# A nanobody against an HK97 gp10 family phage protein, substitution by substitution

The starting design was a 118-residue nanobody (VHH) that laid its three binding loops, the CDRs, across helices and neighboring loops of its target, an HK97 gp10 family phage protein from Buttiauxella.

Target sequence: MNLKTSTDVLTELQQSQTDAIKVYVDQANEICTKYWSDWKVRNEREIRSSHGETQKWKVLGSYAPKIAIIGNGNKHTVEWNNYRPTAKNRPTLHMSTRVKPLKNGDYGVSCFPKHAEWEWEMISEAEEKLKPLRETMELLHKQSIEVGRLIRKTQKA

Starting nanobody: QVQLVETGGGLVQPGGSLKLSCAASGSIASMLLLGWYRQAPGKQRELVATMGPANNTLSEDSVKGRFTISRDNAKNTVYLQMNSLKPEDTAVYYCNAVGDDDEGTNYWGQGTQVTVSS

Predicted starting complex, target first:
Amino acid sequence: MNLKTSTDVLTELQQSQTDAIKVYVDQANEICTKYWSDWKVRNEREIRSSHGETQKWKVLGSYAPKIAIIGNGNKHTVEWNNYRPTAKNRPTLHMSTRVKPLKNGDYGVSCFPKHAEWEWEMISEAEEKLKPLRETMELLHKQSIEVGRLIRKTQKA
Amino acid sequence: QVQLVETGGGLVQPGGSLKLSCAASGSIASMLLLGWYRQAPGKQRELVATMGPANNTLSEDSVKGRFTISRDNAKNTVYLQMNSLKPEDTAVYYCNAVGDDDEGTNYWGQGTQVTVSS
């Protein structure tokens, strides 16, 4: 016989949402890891084949995705970062800058200025897989907040 | 304009180690590529190790596992840690930096001699 209270049921729901977020974070991280591996191999190939000193910026990739934790450490997402050198006035402050998405939250080619000629295809292929994971993680996070509010209401009674 | 100055070269026995330093007069954090090249007598200059965006590194196969490129942005210094040195590593070692401009400006140091000999 299950003698669960309303608080117990909501707490289990919230735990299940937290567990699901971990699964999606793991899937996103797997995609990021593969992208980083392919990205490093491609850059190494371009460095070796170019030997040349001209226009390396056109052939070396500088964009890669990363799992990010925002807010007070409660929200996971996946962002794109630009690892191209920053302006001189910020050379040691950050190793990367966050890529700003379009207003609708999507990432289009215009979000990645000076990308390598080969890079946009890799970015767009990864983003096709990352976007639904990002959206699902955001939904679960919002739902977890609302469940938390309900738990607190049951505890006032 | 960035000036690069190498130090740390010298005479060392086979199996020994050296750490080369490359001091930059400007910010190395703004460079697209940082690298070390070497030139042995009668040979063309060759890539030894390089570091690119996100600190992605590459080493020539003959030095892989033995040589490590690193950097210290606060000191504007690039390093080459060389372990298990062999007579074949004898060369003048040059520090290199490639700017992130449309011309792809290359900066070179004057070089430091490394001699591996009994």
């Amino acid at each position: 016989m299950n003698l669960k209270t309303s608080t117990d049921v909501l707490t289990e729901l919230q735990q299940s949402q937290t567990d699901a977020i971990k699964v999606y974070v793991d899937q996103a991280n797997e995609i990021c890891t593969k992208y980083w591996s392919d990205w490093k191999v491609r850059n190494e190939r371009e460095i070796r084949s170019s030997h040349g000193e001209t226009q390396k910026w056109k052939v070396l990739g500088s964009y890669a995705p990363k799992i990010a934790i925002i807010g007070n450490g409660n929200k996971h997402t996946v962002e794109w970062n630009n690892y191209r050198p920053t302006a001189k006035n910020r050379p040691t402050l950050h190793m990367s800058t966050r890529v700003k998405p379009l207003k609708n939250g999507d990432y289009g080619v215009s979000c990645f200025p000076k990308h390598a000629e080969w890079e946009w295809e890799m970015i767009s292929e990864a983003e096709e897989k990352l976007k639904p994971l990002r959206e699902t993680m955001e939904l679960l996070h919002k739902q977890s907040i609302e469940v938390g509010r309900l738990i607190r209401k049951t505890q006032k009674a | 304009q960035v000036q690069l100055v190498e130090t740390g070269g010298g005479l060392v026995q086979p199996g020994g180690s050296l750490k080369l330093s490359c001091a930059a007069s400007g910010s190395i954090a703004s460079m697209l590529l940082l690298g070390w090249y070497r030139q042995a007598p009668g040979k063309q200059r060759e890539l030894v190790a390089t570091m690119g965006p996100a600190n992605n590194t590459l080493s020539e196969d003959s030095v892989k596992g033995r040589f490590t490129i690193s950097r210290d942005n606060a000191k504007n210094t690039v390093y080459l840690q060389m372990n298990s040195l062999k007579p074949e590593d004898t060369a003048v070692y040059y520090c290199n930096a490639v700017g992130d401009d449309d011309e792809g400006t290359n900066y070179w140091g004057q070089g430091t001699q490394v001699t591996v000999s009994s």

Every structure and every effect on binding described here was computed, not measured. Residues are numbered sequentially along each chain, without an antibody numbering scheme.

In CDR1, the binder's Leu32 rested on target Trp57 and Leu60, and its Leu33 on target Ile47, Lys56 and Leu60. In CDR2, Pro53 and Ala54 sat against target Trp39 and Tyr83, with Ala54 also reaching target Trp36. The same loop set Thr50, Asn56 and Leu58 along the target's helical surface from Lys40 to Arg48. CDR3 supplied a salt bridge from Asp100 to target Arg84, and backbone hydrogen bonds from Asp101 and Asp102 to target Trp57.

Each step was made on the running best, initially this design, and compared with it.

## Around the target's aromatic residues

Against the target, the p.Pro53Trp form was predicted to perform worse than the running best. The binder's compact proline had fitted against target Trp39 and Tyr83, whereas the tryptophan variant could not be placed reliably. An aromatic patch can look like a natural partner for another ring, but this one may have had no room for it. Pro53 stayed.

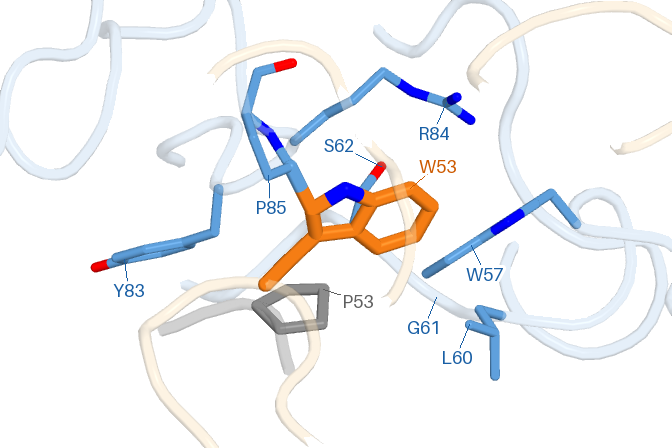
The p.Pro53Trp substitution near target Trp57, Leu60 and Tyr83, with the old side chain in gray, the new one in orange and target residues in blue. Only one of the repeated predictions is pictured each time, with dashes for its possible hydrogen bonds; a bond that most other predictions lack is treated as absent in the text.

On the next prediction, p.Asp102Asn would make binding weaker. The binder's Asp102 had leaned on target Trp57 and made a backbone hydrogen bond to it, and no dependable pose emerged with asparagine. Asparagine keeps the backbone and roughly the shape of aspartate, so those contacts did not explain the loss, though the missing charge may have mattered. The substitution was dropped.

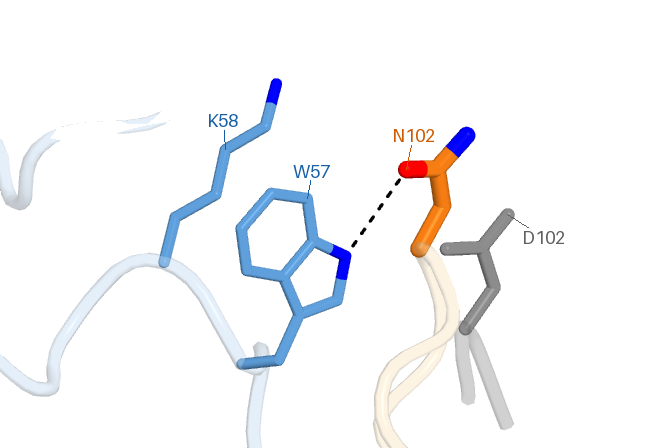
The p.Asp102Asn substitution beside target Trp57 and Lys58.

The combination p.Ser27Asp + p.Ser30Arg + p.Pro53Glu was a large loss for predicted binding. In the binder, Ser27 had made no lasting contact and Ser30 had only grazed target Pro85, while Pro53 had been seated on the aromatic patch. The variant's placement was uncertain. Putting a charged, flexible glutamate on that patch was a plausible culprit, but this step could not separate the three substitutions, and none was kept.

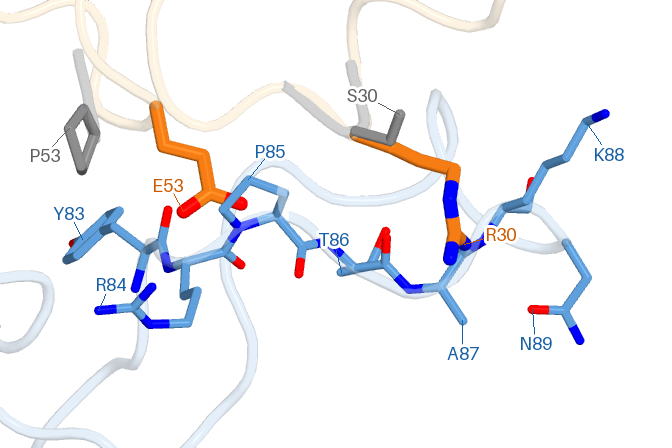
The p.Pro53Glu and p.Ser30Arg substitutions, laid onto the earlier design's pose, with target Tyr83 through Asn89.

## CDR1 and its surroundings

In the model, p.Leu33Phe rendered the binder far less potent at binding the target. Leu33 had nestled among target Ile47, Lys56 and Leu60, and with phenylalanine there was no convincing arrangement of the complex. Both side chains are hydrophobic, which suggested that the broad, rigid ring was a poor match in shape. The leucine remained.

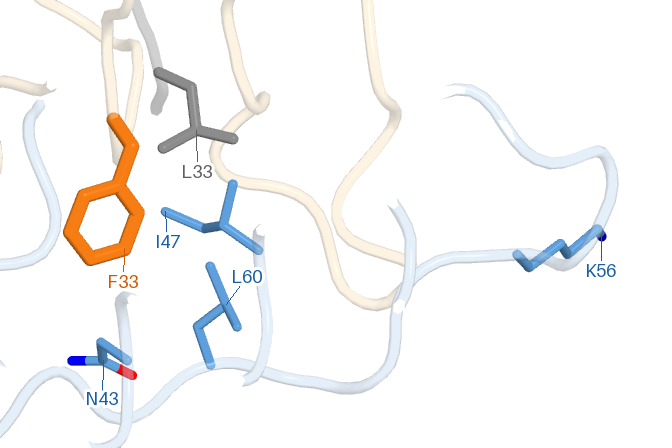
The p.Leu33Phe substitution among target Asn43, Ile47, Lys56 and Leu60.

With p.Leu32Val + p.Leu33Gln + p.Thr57Ser in place, the binder was predicted to underperform the running best by a wide margin. Its two leucines had covered a largely nonpolar surface that included target Ile47, Trp57 and Leu60, while its Thr57 had just brushed target Glu44. New contacts could not be assigned with confidence. Shortening one leucine and making the other polar probably eroded that cover, although no single substitution could be blamed. All three were discarded.

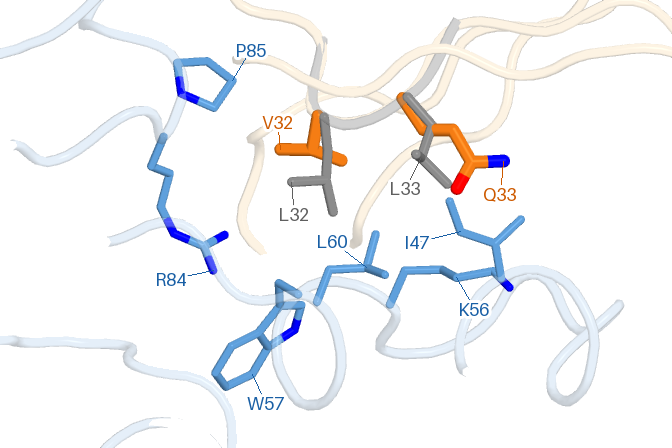
The p.Leu32Val and p.Leu33Gln substitutions, overlaid on the earlier pose, near target Ile47, Trp57 and Leu60.

The p.Ser27His + p.Ser30Ile + p.Glu103Gly form performed worse than the running best in the prediction and was set aside. These binder positions had been peripheral: Ser27 had no steady partner, Ser30 skimmed target Pro85, and Glu103 skimmed target Thr54 and Gln55. Such faint contacts did not account for the result, and the variant offered no trustworthy pose to inspect.

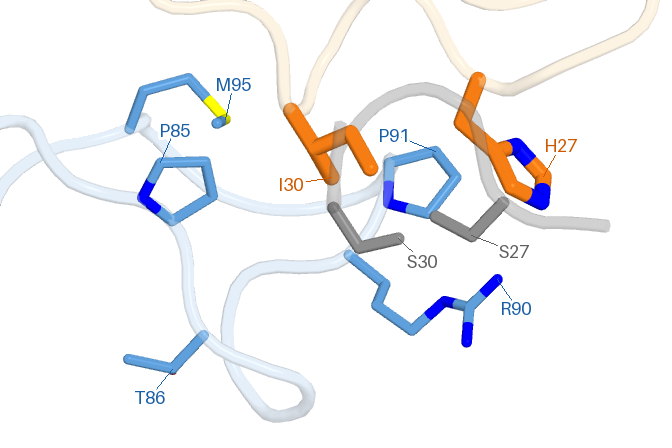
The p.Ser30Ile and p.Ser27His substitutions with target Pro85, Thr86, Arg90, Pro91 and Met95.

## Near the target's tryptophans and Ile47

According to the calculation, p.Ala54Gly would make binding much weaker. The binder's Ala54 had touched target Trp36, Trp39 and Tyr83, and removing its methyl group left the model unsure where the binder belonged. Even so small a side chain may have filled useful space among the rings, and glycine may also have loosened the loop. The alanine was retained.

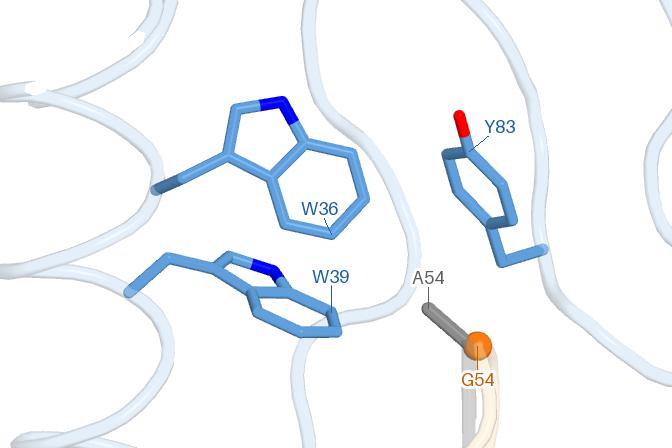
The p.Ala54Gly substitution, placed on the earlier pose, with target Trp36, Trp39 and Tyr83.

The step p.Ser27Lys + p.Ser59Tyr + p.Asp102Pro was a heavy loss for modelled binding. Of these binder residues, only Asp102 had been well engaged, with target Trp57. Ser59 had scarcely reached target Arg48, and Ser27 had no regular contact. The variant had no clear binding position. Proline restricts the backbone and lacks an amide hydrogen, so it could have upset the contact with Trp57, but its effect was not isolated. The running best stood.

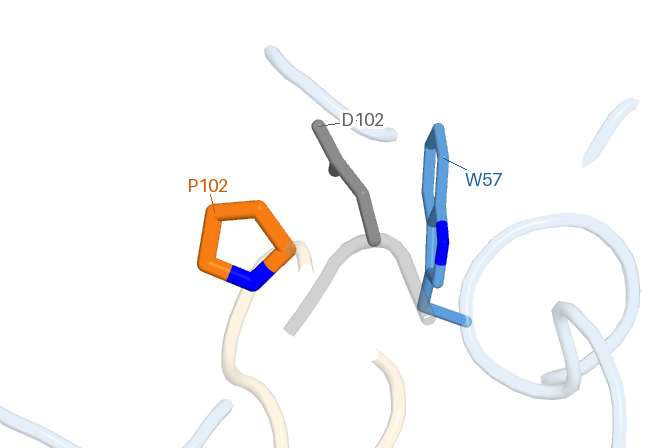
The p.Asp102Pro substitution, superimposed on the earlier pose, beside target Trp57.

By itself, p.Leu33Ala was predicted to render the binder less potent at binding the target, and it was not adopted. The complex could not be modelled confidently, but alanine was probably too short to replace leucine's contacts with target Ile47, Lys56 and Leu60. Together with the phenylalanine result, this pointed to a site suited to a medium-sized hydrophobic side chain.

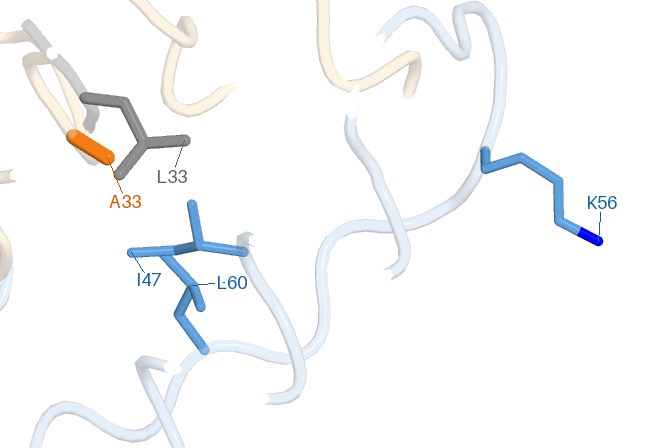
The p.Leu33Ala substitution facing target Ile47, Lys56 and Leu60.

## The helix face and the CDR3 edge

With p.Ala29Ser + p.Asn56Met + p.Glu103Asp in place, the binder far outperformed the running best in the prediction. Its Asn56 had lain against target Lys40 alone, whereas Met56 extended over target Trp39, Lys40 and Asn43. Methionine's flexible, nonpolar chain can follow both an aromatic face and the carbon stem of a lysine.

The other two binder positions stayed marginal. Residue 29 went from grazing target Pro85 and Thr92 to grazing Pro85 and Arg90, and residue 103 still skimmed target Thr54 and Gln55. Elsewhere, the binder's Leu33 lost contact with target Lys56. The methionine made the most visible change, but the gain belonged to the three substitutions as a set, and all were carried forward in the new running best.

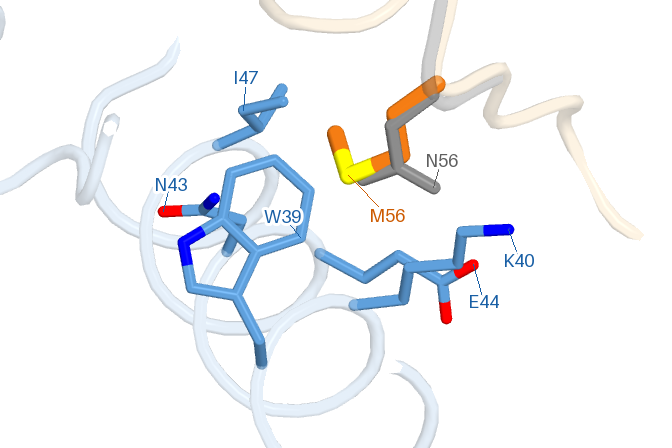
The p.Asn56Met substitution alongside target Trp39, Lys40, Asn43, Glu44 and Ile47.

Against the target, the p.Asp101Asn form was computed to perform about on a par with the running best. By now the binder's Asp101 made only glancing contact with target Trp57, and asparagine did the same, while neighboring Asp100 slipped off target Pro85. The charge at position 101 seemed to matter little, and the running best was unchanged.

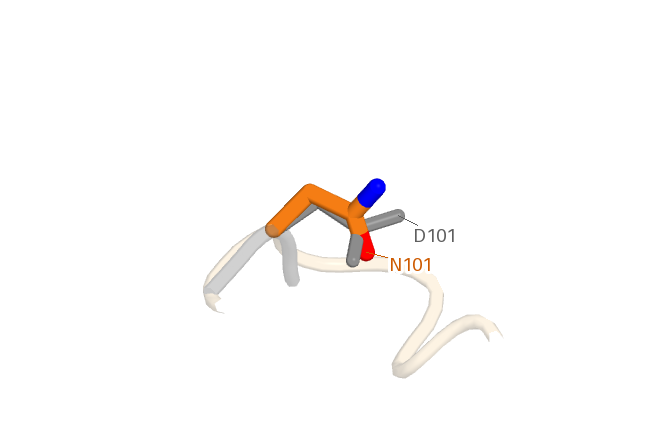
The p.Asp101Asn substitution, with no target residue close enough to be drawn.

As modelled, p.Pro53His + p.Asp100Asn + p.Gly104Gln would make binding weaker. The binder's His53 kept proline's contacts with target Trp39 and Tyr83 and added a hydrogen bond to the backbone of target Gly61. Its Asn100 still lay against target Arg84, but exchanged the salt bridge for hydrogen bonds to Arg84 and the backbone of target Pro85. Where Gly104 had hardly touched target Thr54, Gln104 pressed against target Trp57 and Lys58 and hydrogen-bonded to their backbone.

The whole binder also shifted. Its Leu32 met target Arg84, its Asn73 hydrogen-bonded to the backbone of target Pro91, and its Asp102 formed a salt bridge with target Lys114, while its Met56 left target Trp39. Polar groups must shed water to pair up, so the new bonds may not have repaid the loss of the Arg84 salt bridge and the methionine contact. Despite its added contacts, the variant was not kept.

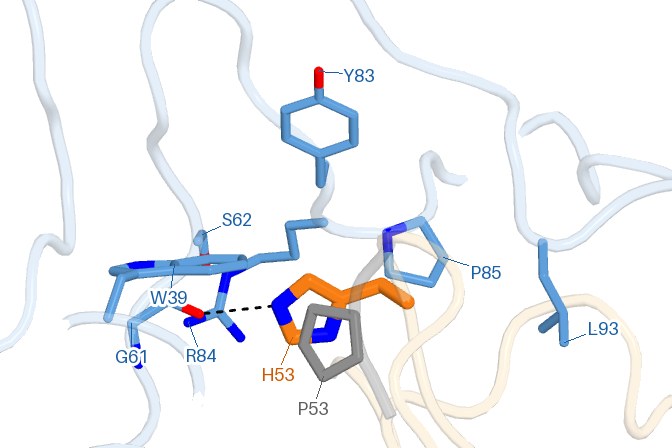
The p.Pro53His substitution near target Trp39, Gly61, Tyr83 and Arg84.

The combination p.Met56Arg + p.Asp100Asn + p.Asp102Glu was a large loss for computed binding and went no further. It put a charge at binder position 56, where methionine had covered target Trp39, Lys40 and Asn43, and removed the charge that had paired with target Arg84. The binder's Asp102 had been only lightly touching target Trp57. Repulsion from Lys40 and a broken salt bridge were both plausible, but without a reliable pose or separate tests they remained inferences.

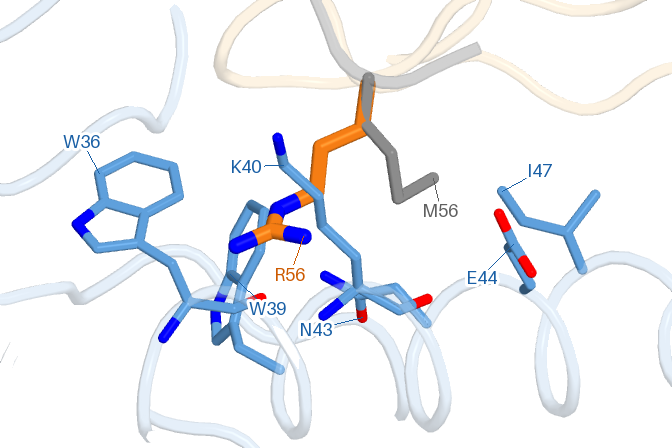
The p.Met56Arg substitution, laid onto the earlier pose, with target Trp36, Trp39, Lys40 and Asn43.

Together, p.Met56Lys + p.Leu58Glu + p.Asp100Gln rendered the binder far less potent in predicted binding. The step replaced the same methionine and aspartate, along with the binder's Leu58, which had lain across target Glu44, Ile47 and Arg48. No well-defined complex resulted. Charged target residues need not call for charged partners, since their carbon stems also offer nonpolar surface. Losing that packing, the Arg84 salt bridge or both could explain the outcome, and the set was rejected.

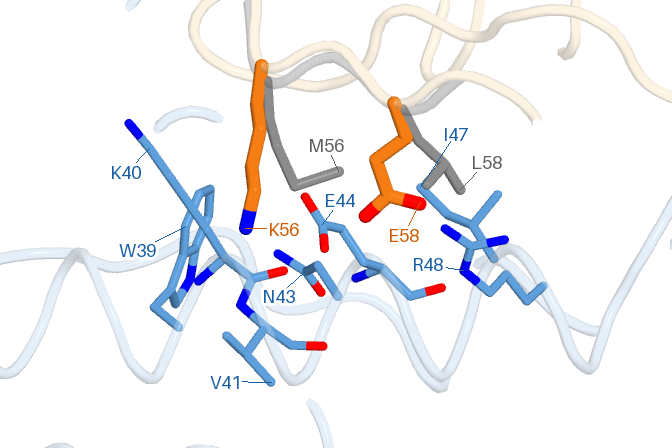
The p.Met56Lys and p.Leu58Glu substitutions, overlaid on the earlier pose, with target Lys40, Glu44, Ile47 and Arg48.

## Around the CDR2 turn

With p.Asn55Arg in place, the binder was expected to roughly match the running best. Its Asn55 had brushed target Met95, and arginine merely brushed target Leu93 instead. The position apparently lay far enough toward the rim to accept a long, charged side chain without profiting from it. Asn55 stayed.

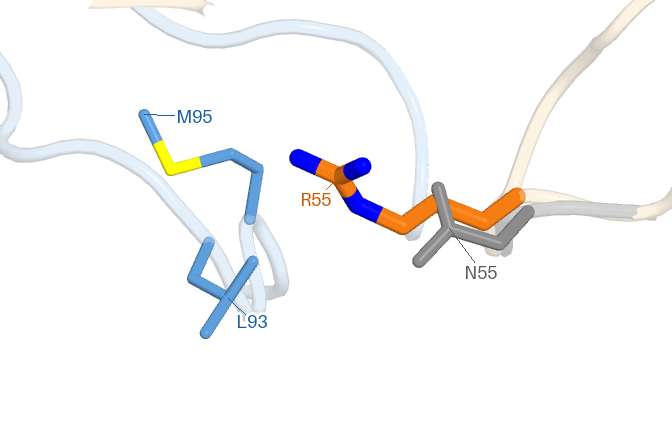
The p.Asn55Arg substitution near target Leu93 and Met95.

The p.Gly52Phe form was predicted to perform better against the target than the running best. The binder's Gly52 had made no consistent contact, while phenylalanine settled against target Asn43, Glu44 and Ile47. The ring likely filled unused space over the helix, covering the isoleucine and the carbon portions of its polar neighbors. Meanwhile, the binder's Met56 gained target Trp36 and gave up Asn43, and its Asp100 lost contact with target Pro85. This variant became the running best.

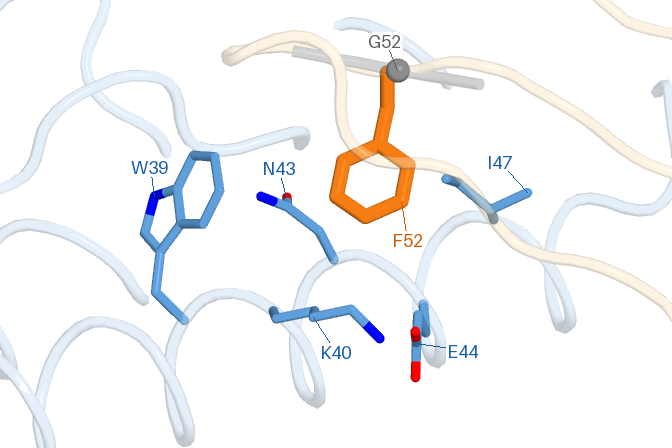
The p.Gly52Phe substitution with target Trp39, Lys40, Asn43, Glu44 and Ile47.

On the prediction for p.Phe52Asn + p.Ala54Leu + p.Asp103Gln, binding would be much weaker. The step exchanged the binder's helix-facing ring for a small polar group, enlarged the alanine that sat among target Trp36, Trp39 and Tyr83, and altered a residue that only grazed target Gln55. The variant could not be positioned with any assurance. Lost packing at position 52 and crowding at position 54 were reasonable but unseparated explanations, and the substitutions were dropped.

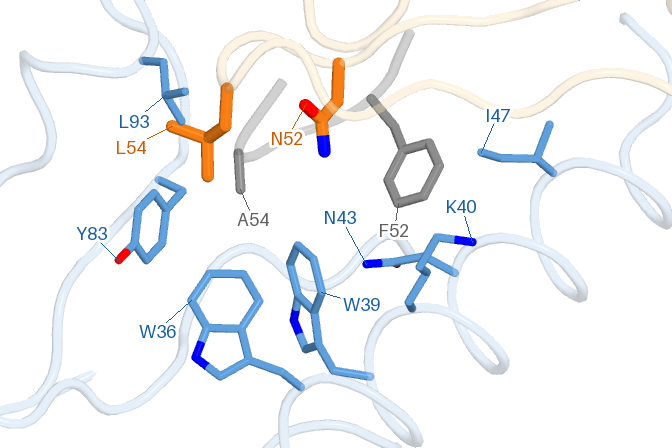
The p.Ala54Leu and p.Phe52Asn substitutions, placed on the earlier pose, near target Trp36, Trp39, Asn43, Ile47 and Tyr83.

## The whole interface

The best design overall carried p.Ala29Ser + p.Gly52Phe + p.Asn56Met + p.Glu103Asp. It was predicted to bind far better than the starting design, with moderate confidence in the modelled interface.

Final nanobody: QVQLVETGGGLVQPGGSLKLSCAASGSISSMLLLGWYRQAPGKQRELVATMFPANMTLSEDSVKGRFTISRDNAKNTVYLQMNSLKPEDTAVYYCNAVGDDDDGTNYWGQGTQVTVSS

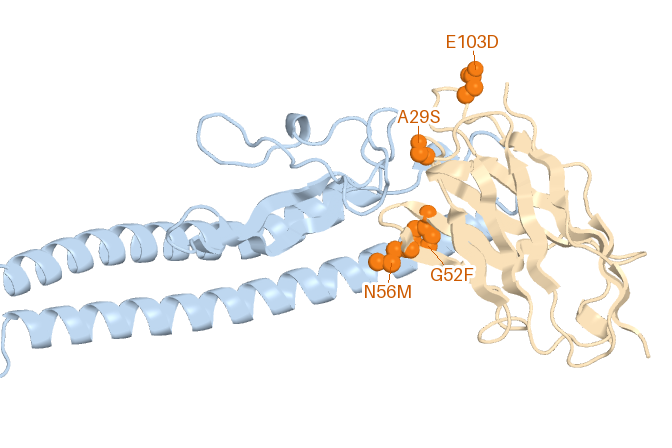
The final complex, with the target in pale blue, the binder in pale orange and the side chains that differ from the start as orange spheres.

The predictions favored a closely fitted, mostly hydrophobic surface built from CDR1 and CDR2. In the binder, that meant leucines at 32 and 33 over target Trp57 and Leu60, and compact Pro53 and Ala54 against the target's aromatic patch. Along the helix, they favored an aromatic ring at binder position 52, joining Thr50 and Leu58 around target Ile47. A flexible nonpolar residue at 56, beside target Trp36 and Lys40, also appeared suitable, though it was only tested in combinations.

Polar contacts surrounded this core. The binder's Asp100 formed a salt bridge with target Arg84, and its framework Glu60 formed another with target Arg48. The target's own Gly52 made a backbone hydrogen bond with binder Asn106 and lay against framework Tyr37 and Trp108. Binder positions 55 and 101 tolerated the substitutions tried there without benefit.

The predictions argued most directly against enlarging or shrinking the binder's Leu33, putting a bulky ring at 53, removing the methyl group of Ala54 or neutralizing Asp102. Combined steps also cautioned against charges at 56 and 58 and against losing the acid at 100. What they favored was keeping the snug contacts and the Arg84 salt bridge while extending nonpolar cover along the target's helix.